# A Helical Minibinder on the Molybdopterin Synthase Catalytic Subunit

The binder covers a patch of the molybdopterin synthase catalytic subunit where helices, strands and loops meet, presenting aromatic and aliphatic side chains alongside polar and acidic ones. All structures and outcomes here are computed rather than measured, with each effect inferred by comparing predicted interfaces.

Target sequence: MERFHCAVTDVAEGPLDPAAAMGFVSDPGFGGMTMFVGRVRDLNHGRVVTGVSYDMFEPLALNGFRDICEDMDTRFGPKVKLYVAHAKGRLGVGDLAVVIAAGTPHRDEAFRACRELIERVKHTSPIWKQEHYEDGDSVWSEGCSLCGVDEAGQNEAAVADGSHDHSHDGHSHGHAGGRASDAEQRSAPGTR

Starting binder, 64 residues long: MSEQEKEIEKRYEELKRKIREVLGDSDEEEAKELLRMMEKMMSSSNLERVKLFLERVEKFLKER

Here is the predicted structure of the unmutated complex.
Amino acid sequence: MERFHCAVTDVAEGPLDPAAAMGFVSDPGFGGMTMFVGRVRDLNHGRVVTGVSYDMFEPLALNGFRDICEDMDTRFGPKVKLYVAHAKGRLGVGDLAVVIAAGTPHRDEAFRACRELIERVKHTSPIWKQEHYEDGDSVWSEGCSLCGVDEAGQNEAAVADGSHDHSHDGHSHGHAGGRASDAEQRSAPGTR
Amino acid sequence: MSEQEKEIEKRYEELKRKIREVLGDSDEEEAKELLRMMEKMMSSSNLERVKLFLERVEKFLKER
């Protein structure tokens, strides 16, 4: 019986399915189930967002998801089920970007497993993200594809060197314009 | 260029050749896609992330 589900779903083929995730991690011996659902928000860095695009090489992303699940299995034991599904393509506000779920015998394990799974997926997956803004400007967010954090806030490297002003020589924290204020590149890879 | 950057560049060039060898005849579209993503990753300023990515590509190719 399969204990891990790892998938990438092009949104053109349909949305991610949280109900399927909860069903997958269910088991008569499991008293704990936890799910994280990541959704596209309508605001980023004070600007109105209309959508987000995700780009990745699916086989490598899937291998990474499975490697994480296999490693977690050795530490949470054989009584765990794990579900990872990530969206690909252009998402609108409210669309589901990622669904993570864990099923375990007891609730503490379920919270810990779900939290670890989403954190490792976000920090280690080679997935790039591009936000689309209401004013028509489309800016690649500098996100760490392997850390999963946009630079506007802080990432784990949390350096003041976030790239939020390069908007005029390409990017801006990254832009394509030839004008000023893009002294510092910021860009590109996807985050979640 | 630092020692780490030189190592990464060397590893990158080796992996490009391996991608073409392993996938180029049987999975041309997959090879093109992987080369595209590798090039995108090499523009990152975070050398540890680049190193980790290249390690994953190497593992992926060995499992083919």
């Amino acid at each position: 019986m399969e204990r891990f589900h790892c998938a990438v779903t092009d949104v053109a083929e349909g949305p991610l399915d949280p109900a399927a995730a909860m069903g997958f991690v269910s088991d008569p011996g499991f008293g704990g189930m936890t799910m994280f659902v990541g959704r596209v928000r309508d605001l980023n860095h004070g600007r109105v967002v209309t959508g987000v695009s995700y780009d990745m090489f699916e086989p490598l992303a899937l291998n990474g998801f499975r490697d994480i699940c296999e490693d977690m299995d050795t530490r949470f034991g054989p009584k765990v089920k794990l579900y990872v599904a990530h969206a690909k393509g252009r998402l609108g506000v409210g669309d589901l970007a990622v669904v993570i779920a864990a099923g375990t015998p007891h609730r503490d394990e379920a919270f810990r497993a779900c939290r670890e799974l989403i954190e490792r997926v976000k920090h280690t997956s080679p997935i790039w993200k591009q936000e689309h803004y209401e004013d028509g400007d489309s800016v690649w967010s500098e996100g760490c594809s392997l850390c999963g954090v946009d630079e506007a806030g802080q990432n784990e490297a949390a350096v003041a060197d976030g790239s939020h002003d390069h908007s005029h020589d390409g990017h801006s924290h990254g832009h394509a314009g030839g004008r000023a204020s893009d002294a510092e590149q910021r860009s590109a890879p996807g985050t979640r | 260029m630092s020692e780490q950057e030189k190592e990464i560049e060397k590893r990158y060039e080796e992996l490009k050749r391996k991608i073409r060898e392993v996938l180029g005849d049987s999975d041309e579209e997959e090879a093109k896609e992987l080369l595209r993503m590798m090039e995108k990753m090499m523009s990152s300023s975070n050398l540890e992330r680049v190193k980790l990515f290249l390690e994953r590509v190497e593992k992926f190719l060995k499992e083919r």

The binder's second helix lies against target Asp55, Met56, Phe57 and Trp128, while its third meets target residues including Leu60, Asp67, Thr124 and Pro126. Each candidate introduces several swaps into the template, meaning the best design so far. Residues belong to the binder unless identified as the target's.

## Contacts around target Thr124 and Phe57

The first candidate swaps Glu48 to Arg and Arg56 to Gln. Glu48 has no stable partner, whereas Arg56 rests on target Thr124 and hydrogen-bonds to its side chain and backbone. The pair is predicted to strengthen binding, and this design becomes the template. In a shifted pose, Gln56 keeps the backbone bond and touches target Leu60, Leu52 reaches target Thr124, and Arg48 stays free. Glu33 also no longer sits close to target Asp55, so relief of charge repulsion may contribute.

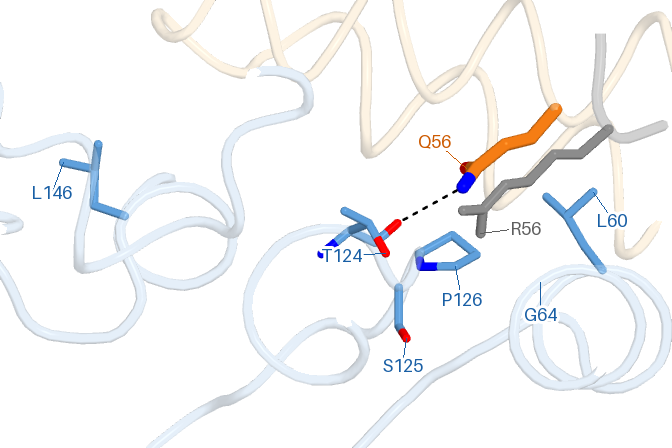
Arg56 to Gln, with the old side chain in gray, the new one in orange and target residues, including Leu60 and Thr124, in blue. Throughout, dashed lines are the polar contacts of just the one model drawn; the discussion ignores those that don't recur across predictions.

Next come Glu30 to Phe, at a position touching target Phe57, and Arg48 to Phe, at one without a partner. Predicted binding weakens, so the template stands. Phe30 contacts target Phe57 and Pro59, Phe48 finds no lasting contact, and the binder shifts. The added rings may disturb its seating more than the extra contact repays.

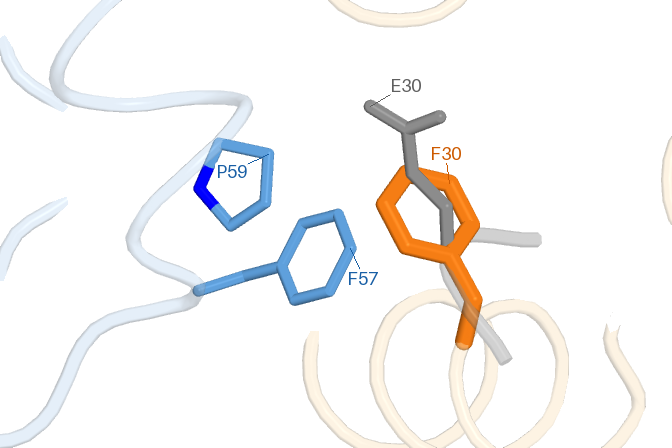
Glu30 to Phe beside target Phe57 and Pro59.

Another candidate combines Leu34 to Arg, Leu52 to Phe and Phe60 to Pro. Leu34 lies against target Phe57, Leu52 against target Thr124, and Phe60 across target Phe57, Pro59 and Leu60. These swaps are predicted to weaken binding greatly, and no reliable pose emerges. Plausibly, proline disrupts the third helix while arginine brings charge into a nonpolar contact.

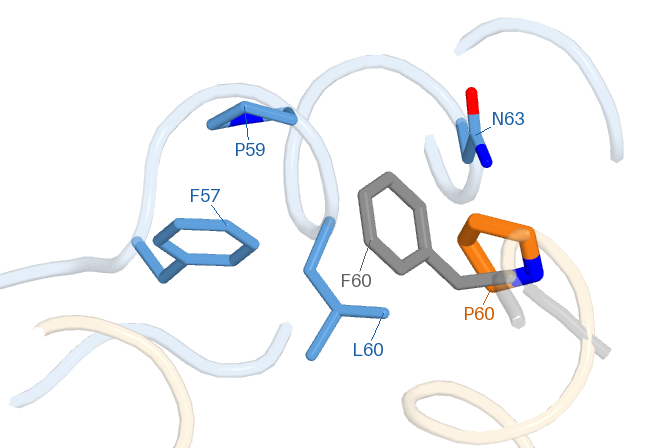
Phe60 to Pro, overlaid on the template's pose, with target Phe57, Pro59, Leu60 and Asn63.

Leu34 to Lys is then paired with Arg49 to Lys. In the template, the leucine touches target Phe57 and the arginine hydrogen-bonds to the backbone of target His123. A large loss of binding is predicted, and the binder cannot be placed with confidence. A charge at position 34 is the likelier cause, since the other swap is chemically conservative.

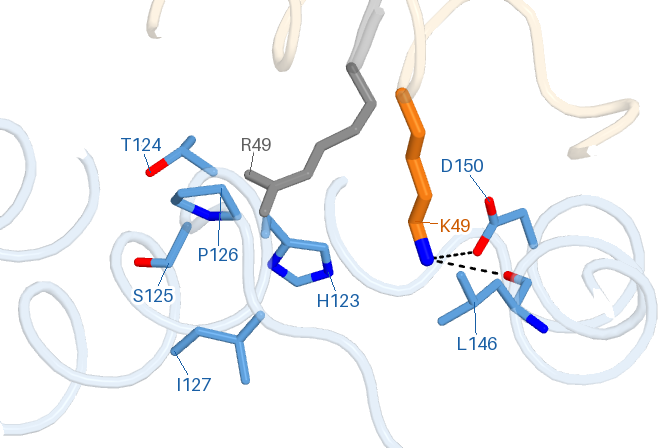
Arg49 to Lys near target His123, Thr124 and Leu146.

## The target's Trp128 strand and Asn63 helix

The following candidate swaps Met37 to Ile and Glu63 to Gln. Met37 sits among target Met56, Phe57 and Trp128, while Glu63 only grazes target Asn63. Modelled binding strengthens, and both swaps enter the template. Ile37 retains the same neighbours, and Gln63 hydrogen-bonds to target Asn63. The gain could reflect a less flexible nonpolar side chain, the pairing of amides, or both.

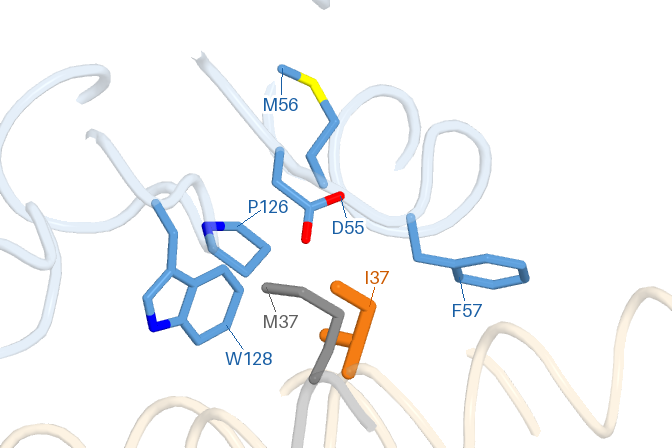
Met37 to Ile among target Met56, Phe57 and Trp128.

Arg36 to Lys, Asn46 to Ser and Phe60 to Val arrive together. Arg36 forms a salt bridge with target Asp55, the loop residue Asn46 brushes target Val149, and Phe60 covers target Phe57, Pro59, Leu60 and Asn63. The combination is predicted to weaken binding sharply. Lys36 loses the bridge, Val60 keeps only target Leu60 and Asn63, and Ser46 skims target Glu142. Shorter side chains at 36 and 60 probably sacrifice reach, and a new bridge from Arg49 to target Glu142 in the altered pose apparently cannot compensate.

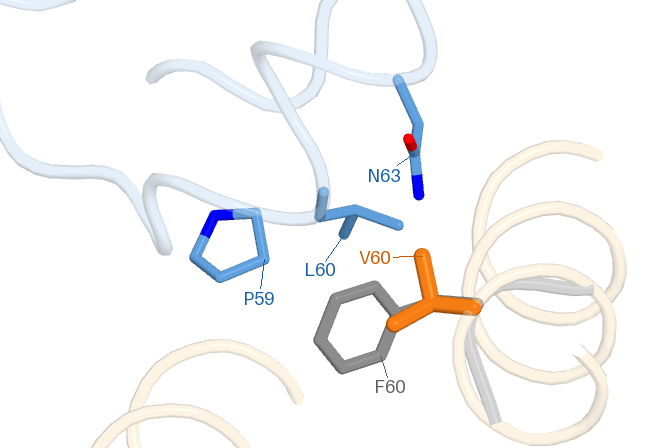
Phe60 to Val, with the old binder overlaid on the new pose, beside target Pro59, Leu60 and Asn63.

## The target surface around Pro126 and Leu146

On the third helix, a candidate swaps Leu47 to Pro, Arg49 to Lys and Phe53 to Ser. Leu47 has no regular partner, Arg49 touches target His123 and bonds to its backbone, and Phe53 contacts target Leu60, Pro126 and Leu146. Predicted binding is essentially unchanged, and the template is retained. Neither Pro47 nor Ser53 holds a contact, but Lys49 settles against target Leu146 and Cys147, which may offset the missing ring.

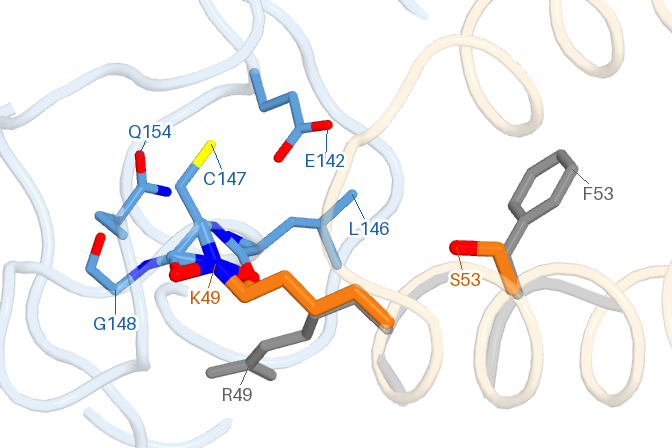
Arg49 to Lys and Phe53 to Ser, with the old binder overlaid on the new pose, near target Leu146 and Cys147.

The next pair is Arg48 to Tyr and Gln56 to Trp. In this template, Arg48 forms a salt bridge with target Glu151, and Gln56 bonds to the backbone of target Thr124. Binding is predicted to weaken markedly. Both interactions disappear as Trp56 spreads over target Leu60, Thr124 and Pro126. The binder moves, separating Leu52 from target Thr124 and Phe60 from target Asn63, which suggests that the indole is too bulky here.

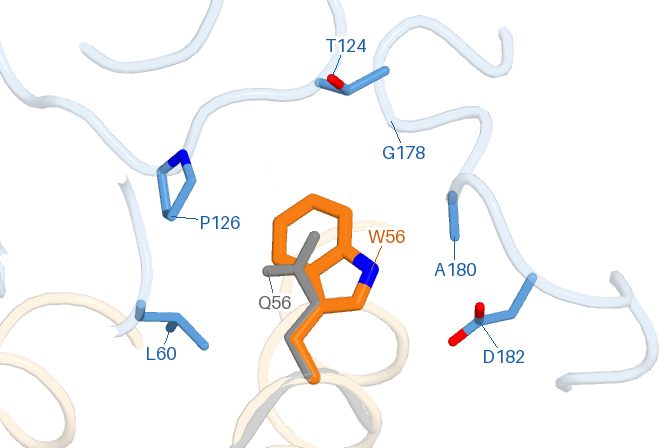
Gln56 to Trp, with the old binder overlaid on the new pose, beside target Leu60, Thr124 and Pro126.

Glu33 to Asp and Leu34 to Pro, both at positions touching target Phe57, accompany Arg49 to His, which replaces a partner of target His123. The prediction is for much weaker binding, with no dependable pose. Proline may distort the second helix, although its effect cannot be separated from the others.

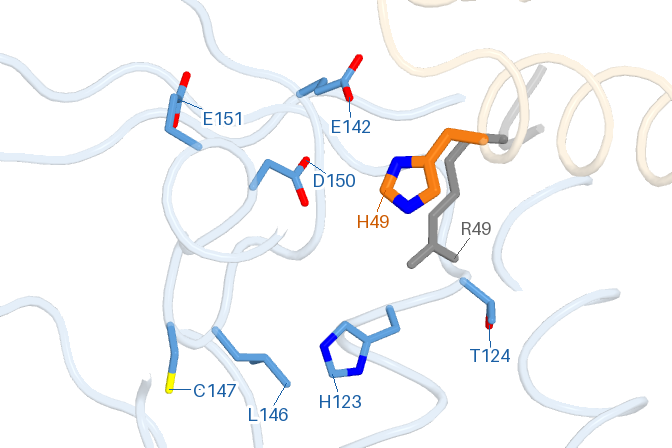
Arg49 to His near target His123, Glu142 and Leu146.

Arg49 to Lys returns with Glu55 to Gln, again altering the partner of target His123, along with a residue that makes no persistent contact. Predicted binding holds about level, and neither swap is kept. The pose adjusts, with Lys49 bonding to the backbones of target Ser145 and Gly148 and resting on target Ser145 and Leu146. Lysine thus seems tolerated at 49, which further implicates Lys34 in the earlier loss.

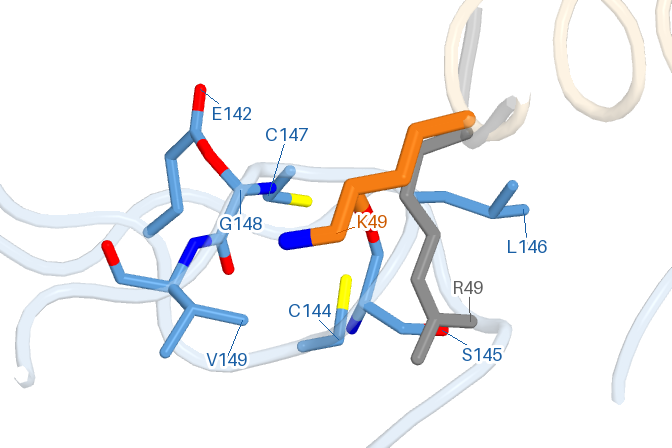
Arg49 to Lys beside target Ser145, Leu146 and Gly148.

## Target Asp55 and the neighbouring aromatic surface

A further candidate swaps Glu30 to Leu, Arg36 to Tyr and Lys59 to Asn. Glu30 touches target Phe57, while Arg36 and Lys59 form salt bridges with target Asp55 and Asp67, respectively. Together the swaps are predicted to weaken binding substantially. Leu30 keeps its neighbour, but both bridges vanish, and Phe60 loses target Leu60 and Asn63 even as Gln56 gains target Leu60. Lost charge pairing is a likely explanation.

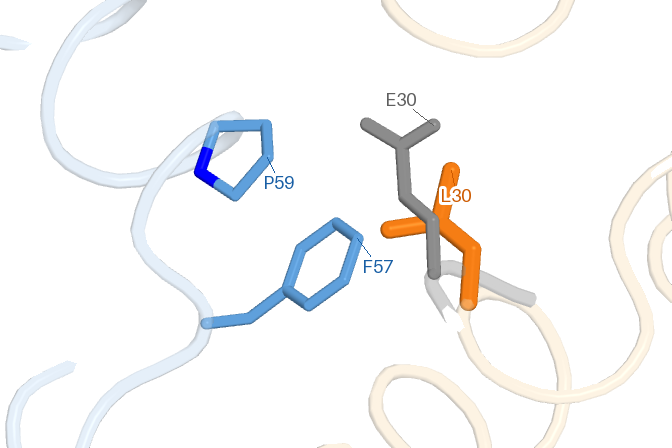
Glu30 to Leu beside target Phe57 and Pro59.

Glu30 to Ala is then combined with Lys40 to Arg and Arg49 to Lys. Glu30 contacts target Phe57, Lys40 bridges to target Asp55 and lies on target Trp128, and Arg49 engages target His123. This set is predicted to strengthen binding and passes into the template. Ala30 still touches target Phe57, and Lys49 merely brushes target Cys144. Arg40 preserves the lysine's contacts and adds target Trp140, perhaps because its flat, charged end suits a site that is both acidic and aromatic, although no candidate isolates that swap.

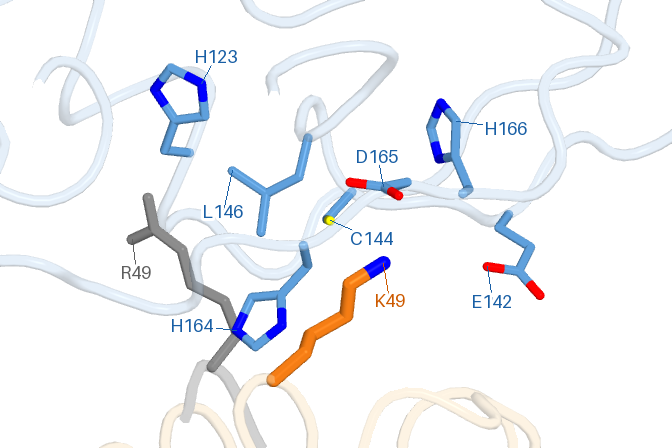
Arg49 to Lys near target His123, Glu142 and Cys144.

The next swaps are Arg48 to Glu and Phe53 to Ser. Arg48 now lacks a stable partner, whereas Phe53 nestles among target Ser125, Pro126, Trp128 and Cys144. Binding weakens in the prediction. Glu48 remains free, Ser53 scarcely reaches target Pro126 and Trp128, and a shift brings Ile37 against target Asp55. Serine probably leaves the ring's present site underfilled.

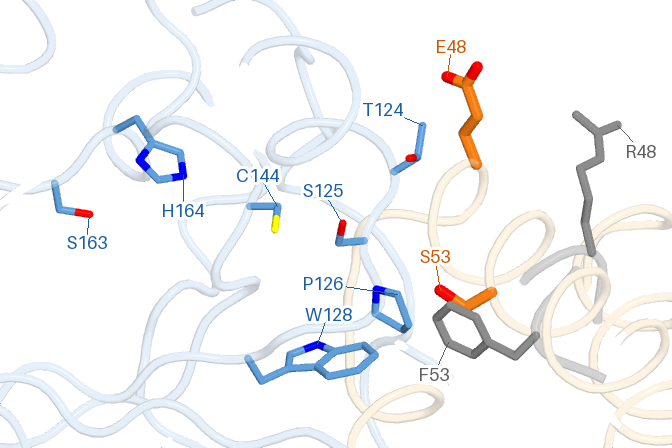
Phe53 to Ser and Arg48 to Glu, with target Ser125, Pro126, Trp128 and Cys144.

Phe53 to Ser, removing the same ring from the same site, is also paired with Asn46 to Gln, at a currently unengaged loop position. Here predicted binding weakens greatly. Ser53 again makes only glancing contact, while the displaced binder sets Gln46 on target Glu142, Ile37 on target Asp55 and Gln56 on target Pro126. Since serine was tolerated earlier, the ring's value seems to depend on the template and accompanying swaps. The contacts do not explain why this loss exceeds the preceding one.

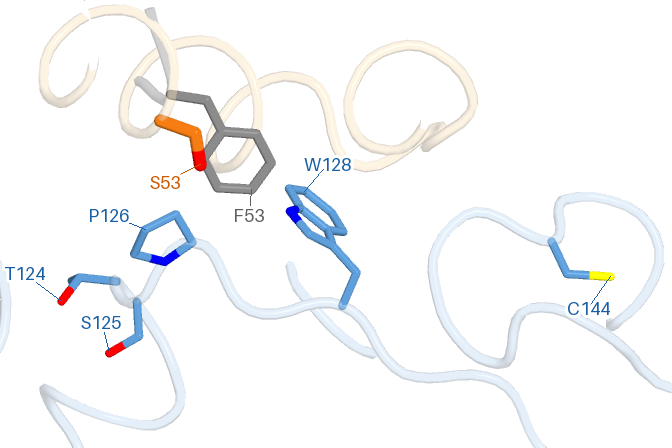
Phe53 to Ser beside target Ser125, Pro126, Trp128 and Cys144.

Another candidate swaps Arg36 to Glu, Arg40 to Leu and Arg48 to Ala. Arg36 and Arg40 both bridge to target Asp55, Arg40 also touches target Trp128 and Trp140, and Arg48 is unpaired. The changes are predicted to weaken binding severely. Glu36 and Ala48 have no firm contacts, and Leu40 retains only target Trp128. As the binder shifts, Phe53 trades target Ser125 and Trp128 for target Leu60, and Met41 reaches target Leu146. Removing both bridges while adding an acid near the aspartate probably accounts for the loss.

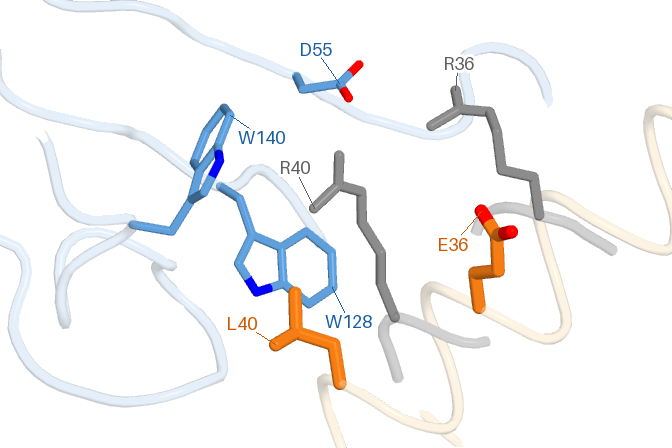
Arg40 to Leu and Arg36 to Glu near target Asp55, Trp128 and Trp140.

## The interface as a whole

The best design carries Glu30 to Ala, Met37 to Ile, Lys40 to Arg, Glu48 to Arg, Arg49 to Lys, Arg56 to Gln and Glu63 to Gln. Its interface is modelled with confidence, and it is predicted to bind far more strongly than the starting binder.

Final sequence: MSEQEKEIEKRYEELKRKIREVLGDSDEEAAKELLRIMERMMSSSNLRKVKLFLEQVEKFLKQR

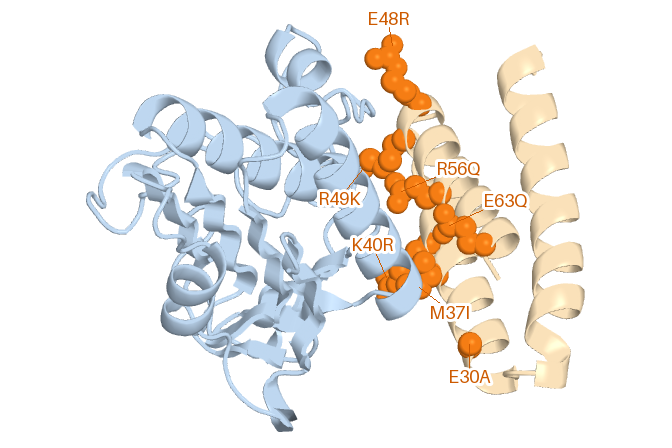
The final complex, with the target in pale blue, the binder in pale orange and side chains that differ from the start as orange spheres.

The predictions favor a nonpolar centre, with Leu34, Ile37 and Phe60 around target Phe57, and Phe53 against target Pro126 and Trp128. Beside it, they favor long, positive side chains: Arg36 and Arg40 for target Asp55, and Lys59 for target Asp67. Glutamines at 56 and 63 supply hydrogen bonds to the target's Thr124 backbone and Asn63. Alanine suffices at 30, and position 49 accepts arginine or lysine.

Because the swaps came in groups, these individual preferences remain inferences. With that caution, the predictions argue against charge or proline at 34, valine or proline at 60, large nonpolar residues at 30 or 56, serine at 53 in the final setting, and removal of the positive charges facing the target's aspartates.